# Mutating a minibinder against a DUF1641 domain-containing protein

The target is a DUF1641 domain-containing protein from Campylobacterales.

Target sequence: MSEKVEVLKTKEMQELEAKMTMLIQTGRIDNLIDLMAVISDNIEMTTQPMVEKMIGTVDNLATAGFITENAVRFAKRESANNPVPTLFGILKLMKDEETRKGLAFMLNLTKGIGKQL

Starting binder: SEALKTKAIIAGHIFKLKLYSLFSNDELTIEEIKNVIDEFLERVPDEYKDIGEDLAEKLNEVLGKASEDEDELVAFIFAAAPLVEEYSAAVRAA

This is the structural model for those sequences.
């Protein structure tokens, strides 16, 4: 009984891991919802640390996707209403605090990547 | 049990993801948000239903202040995130 349960958990965990990898790689939000539902339906067959890691990874990916999509929609809307800015218009954008926060974040991300190299 | 706590926590995460899906599909409306809140409550195990209803009440209170303006509904999604975190913490503490 104990060995049979371990074998079933190992095989099903491998299949679950492969499905999670595919869904995460596609990045579609509906696939991430399906992943969360599969985890919930099979909670007795997973380990608690594995569940917590999967939940955190899915949540981070989905939140990043939402923030990115919302920012892209904003940028498209602003570009349509304010076409190609003059050089002075670009300088005014740099005075905006939120623009500077976004730029600083991107520069710090680039620096963080550079430290890993 | 720990399994039931985890199912309750997953229900909160599914709720957030469904809000993101509504936004991505251009289906973000007050009616659809209310439907997603109801689906969340259906997913919450009976042992945590009181805690789930507290979250739903807070979400409906925030939603009641929003119009159908997309910017206000996106603001609702941002406001919902810390409320789901409070819910998850309450589930873990129970």
């Amino acid at each position: 009984m104990s060995e049979k349960v371990e074998v079933l958990k190992t095989k099903e965990m491998q299949e679950l891991e492969a499905k999670m990898t595919m869904l995460i790689q596609t990045g579609r939000i509906d696939n991430l919802i399906d992943l969360m539902a599969v985890i919930s339906d099979n909670i007795e067959m997973t380990t608690q640390p594995m569940v917590e890691k999967m939940i955190g990874t899915v949540d981070n990916l989905a939140t990043a996707g939402f923030i990115t999509e919302n920012a892209v929609r904003f940028a498209k809307r602003e570009s349509a209403n304010n076409p190609v800015p003059t050089l002075f218009g670009i300088l005014k954008l740099m005075k905006d605090e939120e623009t500077r926060k976004g730029l600083a974040f991107m520069l710090n991300l680039t620096k963080g990547i550079g430290k890993q190299l | 049990s720990e399994a039931l706590k985890t199912k309750a926590i997953i229900a909160g995460h599914i709720f957030k993801l469904k809000l993101y899906s509504l936004f991505s599909n251009d289906e973000l409306t007050i009616e659809e948000i209310k439907n997603v809140i109801d689906e969340f409550l259906e997913r919450v195990p009976d042992e945590y239903k009181d805690i789930g209803e507290d979250l739903a009440e807070k979400l409906n209170e925030v939603l009641g202040k929003a119009s159908e303006d997309e910017d206000e509904l996106v603001a609702f999604i941002f406001a919902a995130a810390p409320l789901v975190e409070e819910y998850s913490a309450a589930v873990r503490a129970a």

All structures and binding outcomes here come from computational prediction, not measurement.

## 1. I10→L + L17→E

For the binder mutations I10→L + L17→E, the predicted effect on binding is neutral. Leucine keeps the isoleucine's contacts with target M36, I39, S40 and I55. E17 sits among mostly nonpolar residues and near the like charge of target D59, and the contacts do not explain why this is tolerated. The starting design stays.

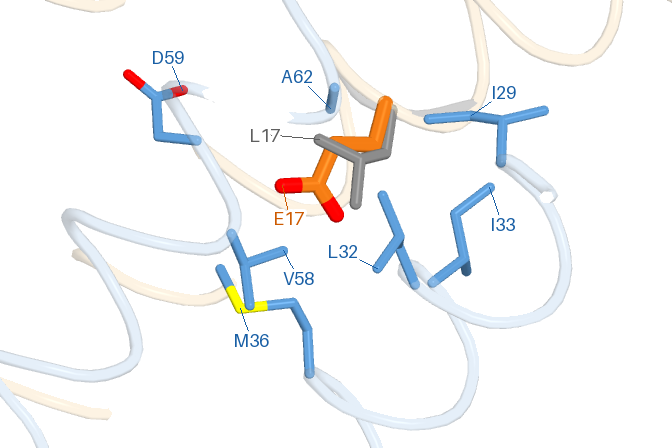
L17→E near target I29, I33, M36 and D59, with the old side chain gray, the new one orange and target residues blue. In every panel, a dashed line is a polar contact in that particular model; the discussion ignores those that don't recur across predictions.

## 2. F23→Y + S24→R

Following F23→Y + S24→R, the binder is predicted to bind more tightly. Y23 keeps the ring against target F66, E69, N70 and R73, and its hydroxyl allows a hydrogen bond to N70. R24 turns the serine's hydrogen bond with target E69 into a salt bridge and reaches the backbone of G27. Either could account for the gain, and both are carried forward.

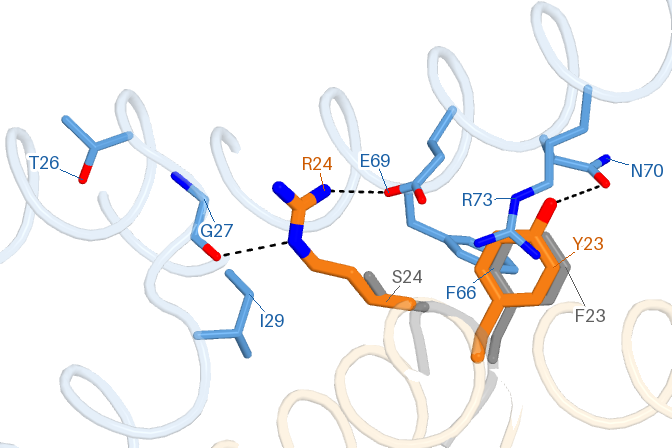
F23→Y + S24→R with target G27, F66, E69, N70 and R73.

## 3. E2→N + D26→N

Given E2→N + D26→N, the model expects improved binding. N2 only grazes target Q48, while the loop residue N26 trades a salt bridge with target R73 for a hydrogen bond. These contacts hardly explain the gain, though shedding negative charge may help against an acidic target surface. This variant becomes the best design so far.

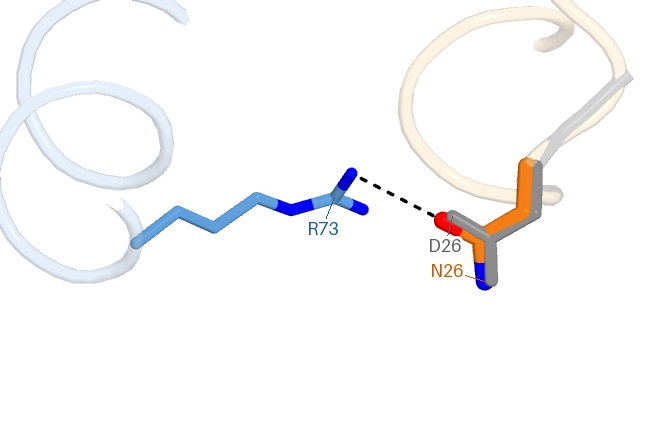
D26→N beside target R73.

## 4. K16→R + R92→N

With K16→R + R92→N, engagement of the target will likely be impaired. R16 keeps the salt bridge to target D59 and adds a hydrogen bond to T63. However, N92 in the binder's fourth helix loses the arginine's salt bridge to target E52, the more plausible cost. Neither mutation is kept.

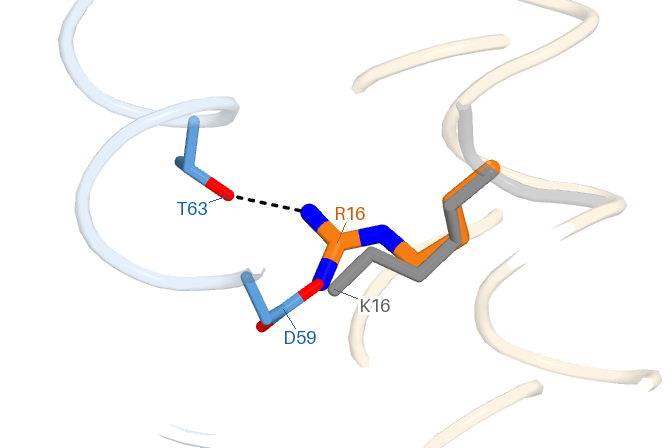
K16→R with target D59 and T63.

## 5. N2→Q + K16→T

Relative to the best design so far, N2→Q + K16→T makes a much poorer predicted binder. Q2 brushes target Q48 just as asparagine did. The short, uncharged T16 loses the salt bridge to target D59, which probably matters more, and binder Y20 shifts from target G65 and E69 toward T63. The variant is dropped.

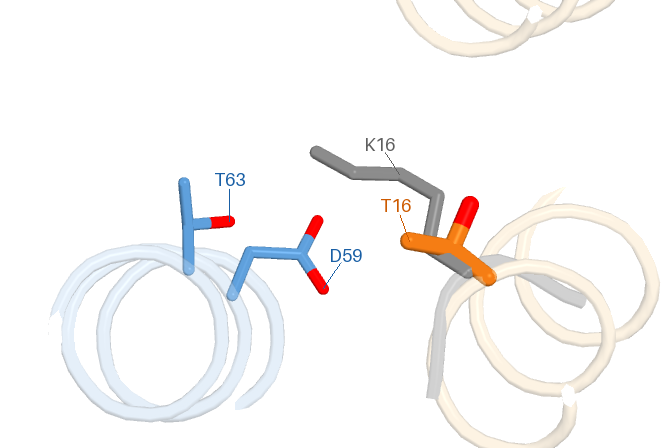
K16→T near target D59 and T63.

## 6. K7→E + I14→M

The predicted effect of K7→E + I14→M is neutral. Binder residue 7 moves from target S40 to I43, with no salt bridge to lose. Flexible, nonpolar M14 covers target M36 and A37 as isoleucine did, which may be why it is accommodated. Neither is retained.

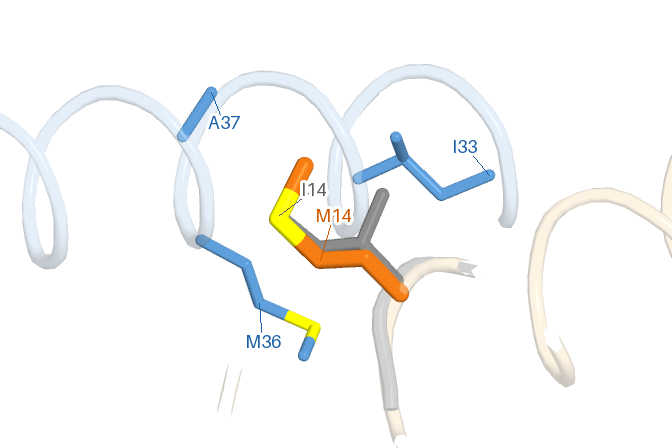
I14→M with target I33, M36 and A37.

## 7. A3→L + S21→I

After A3→L + S21→I, the binder is expected to bind far less tightly. L3 makes fuller contact with target I43 and Q48. I21 lies against target I29 and I33 but cannot make the serine's hydrogen bond to D30. The extra nonpolar contact apparently does not compensate, and the pair is discarded.

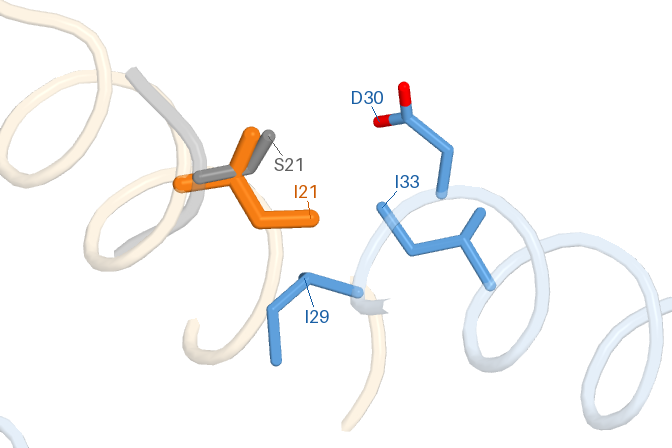
S21→I among target I29, D30 and I33.

## 8. K7→Y + K16→E

Given K7→Y + K16→E, the model expects greatly diminished binding. It cannot place the binder reliably, so there are no new contacts to read. K7 lay against target S40, and K16 paired with target D59, which a glutamate would likely repel. Both lysines stay.

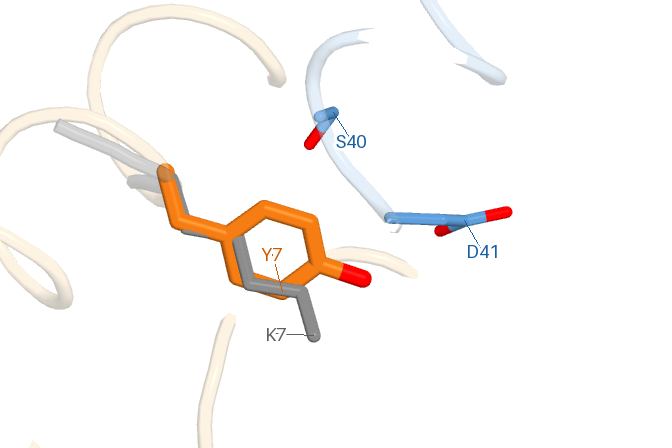
K7→Y near target S40 and D41.

## 9. Y20→E + F78→E

If the binder takes on Y20→E + F78→E, its engagement will likely be impaired. E20 still touches target I29, A62 and F66 but loses the tyrosine's hydrogen bonds to G65 and E69. E78 keeps target F66 and loses I67. Carboxylates probably suit this partly nonpolar, partly acidic surface poorly, and neither is kept.

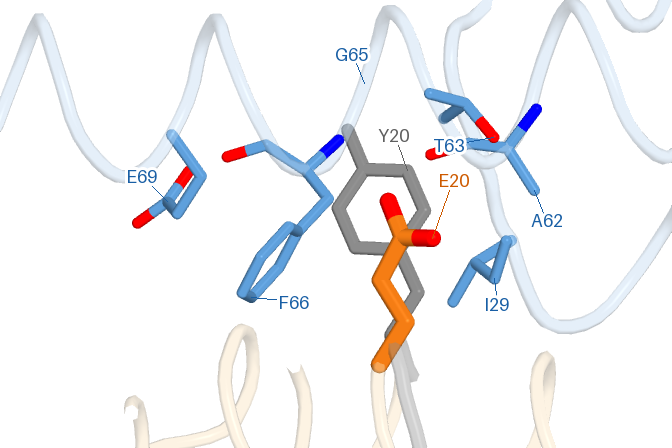
Y20→E with target I29, A62, G65, F66 and E69.

## 10. A3→K + I14→L

A3→K + I14→L yields a poorer predicted binder. K3 reaches much farther than alanine, hydrogen bonding to the target backbone at I43, E44 and T46. L14 keeps target M36 but exchanges A37 for I33. The contacts give no clear reason for the decline, and the variant is set aside.

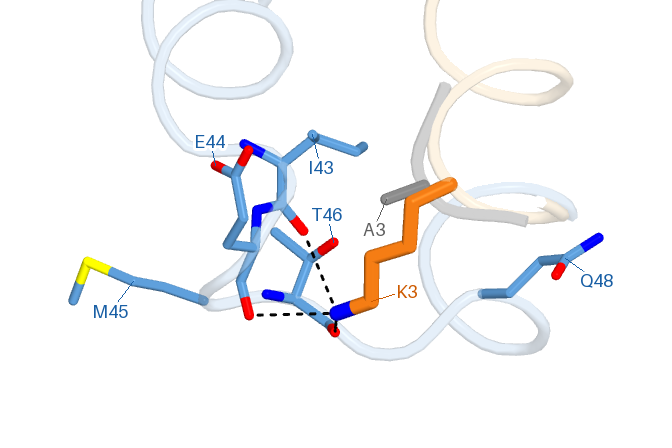
A3→K beside target I43, E44 and T46.

## 11. I10→T + S21→A

For I10→T + S21→A, the prediction is strongly unfavorable. T10 touches target S40, as isoleucine did, and also I55, but is smaller and more polar in a largely hydrophobic site. A21 keeps target I29 and loses the hydrogen bond to D30. That loss echoes variant 7, although either mutation could be responsible. Both are dropped.

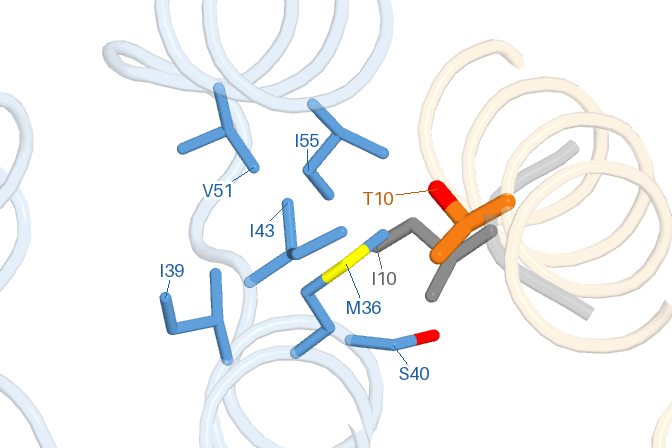
I10→T with target M36, S40, V51 and I55.

## 12. Y23→E + F78→L

Following Y23→E + F78→L, the binder is predicted to bind less tightly. L78 preserves the contacts with target F66 and I67. E23 gains a salt bridge to target R73, but gives up the ring's broad contact and the hydrogen bond to N70, and approaches the like charge of E69. Position 23 is the likelier cause, and the pair is not kept.

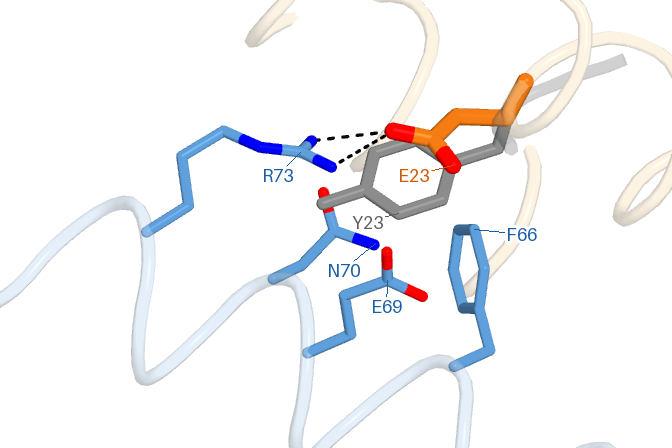
Y23→E among target F66, E69, N70 and R73.

## 13. H13→F + Y20→R

Given H13→F + Y20→R, the model expects greatly improved binding. F13 gives up the histidine's hydrogen bond to target D59 but extends its contacts from I55 and D59 to M36 and V58, a patch well suited to a nonpolar ring. R20 leaves target G65 and E69, forming a salt bridge with D59 and a hydrogen bond to T63 while staying against F66. This is the new best design so far.

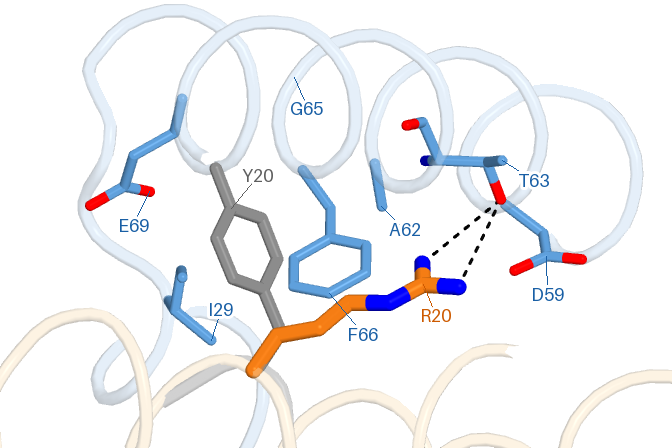
Y20→R with target D59, T63, G65, F66 and E69.

## 14. R20→N + I77→M

With R20→N + I77→M, engagement will likely be preserved. N20 loses target D59, T63 and F66 and touches only I29, while M77 takes over the isoleucine's contact with target F66. The arginine's salt bridge thus looks dispensable, suggesting that F13 supplied much of the preceding gain, unless M77 is compensating. R20 and I77 remain.

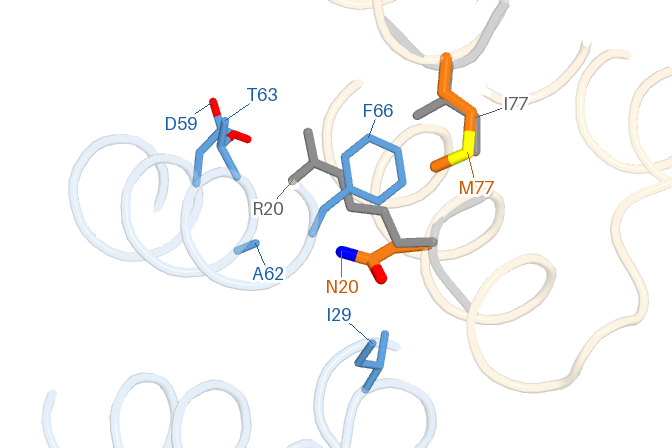
R20→N + I77→M near target I29, D59, T63 and F66.

## 15. I9→F + I77→F

I9→F + I77→F makes a much poorer predicted binder. The rings meet the same target residues as before, E52 and F66 respectively. However, binder T6 loses target Q48 and its hydrogen bond to E52, and binder I10 loses target V51. The added bulk may unseat the start of the first helix, and the variant is discarded.

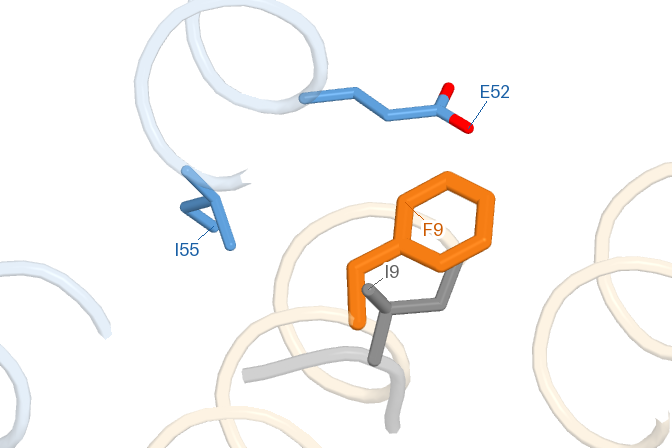
I9→F beside target E52 and I55.

## 16. T6→F + I14→V

The computed effect of T6→F + I14→V is strongly unfavorable. F6 spreads onto target I39, S40 and I55 but lacks the threonine's hydrogen bond to E52, and the shorter V14 swaps target M36 for I33. The binder shifts, and its I10 loses target S40 and V51, perhaps crowded out by the ring. Neither mutation is kept.

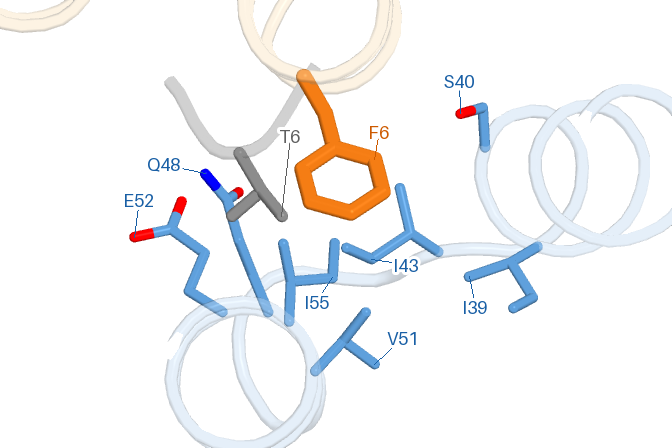
T6→F among target I39, S40, I43, V51, E52 and I55.

## 17. F13→Y + V74→N

After F13→Y + V74→N, the binder is expected to bind far less tightly. No dependable bound arrangement emerges. A tyrosine hydroxyl might fit badly where F13 meets target M36, I55 and V58. V74 only skimmed target F66 and N70, but asparagine could disturb the binder's own helix. The pair is dropped.

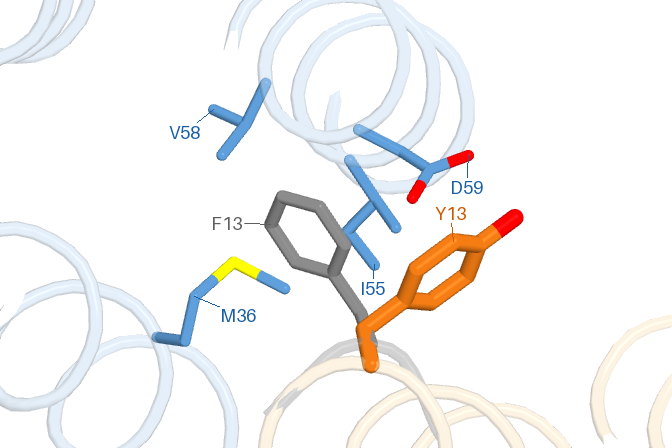
F13→Y near target M36, I55, V58 and D59.

## 18. I10→A + R20→Q

Given I10→A + R20→Q, the model expects greatly diminished binding. A10 loses target M36 and V51 and scarcely reaches S40 and I55. Q20 keeps target F66 but loses D59 and T63, and binder R92 parts from target E52. Since variant 14 tolerated losing R20, the smaller side chain at position 10 is the likelier cause. Neither is retained.

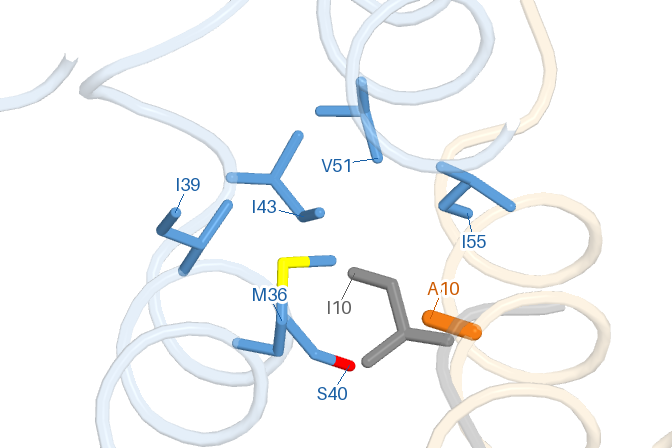
I10→A with target M36, S40, V51 and I55.

## What the predictions favor

The best design overall is variant 13, which carries E2→N + H13→F + Y20→R + F23→Y + S24→R + D26→N. Its interface is modelled with confidence, and it is predicted to bind far better than the starting design.

Final binder: SNALKTKAIIAGFIFKLKLRSLYRNNELTIEEIKNVIDEFLERVPDEYKDIGEDLAEKLNEVLGKASEDEDELVAFIFAAAPLVEEYSAAVRAA

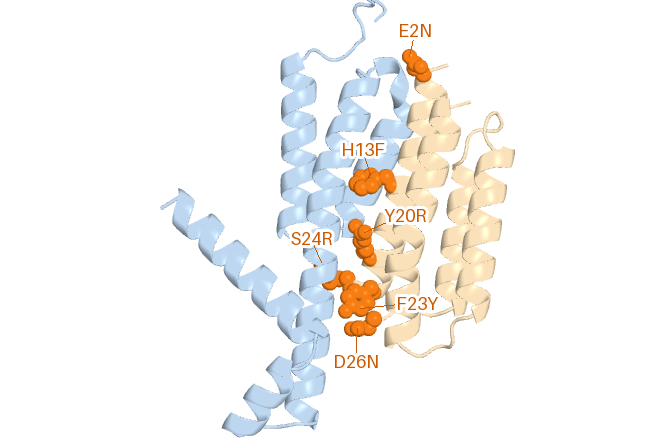
The final complex, with the target pale blue, the binder pale orange and side chains that differ from the start as orange spheres.

Because mutations came in pairs, preferences at single positions are inferences. The binder's first helix carries most of the interface. The predictions favor a sizeable aliphatic residue at 10 and phenylalanine at 13, covering target M36, V51, I55 and V58, with isoleucine or methionine at 14. Tyrosine at 23 and nonpolar residues at 77 and 78 surround target F66.

Around these, the target's acidic residues appear to want positive charges or hydrogen-bond donors: binder T6 and R92 for E52, K16 for D59, S21 for D30, and R24 for E69. Position 20 accepts arginine or asparagine, and neutral N26 seems sufficient against target R73.

The predictions argue against glutamate at binder positions 16, 20, 23 and 78, shrinking residue 10, and removing the hydroxyl at 21. Bulky rings at 6, 9 or 77 and tyrosine at 13 are also suspect, and added contacts often fail to improve predicted binding.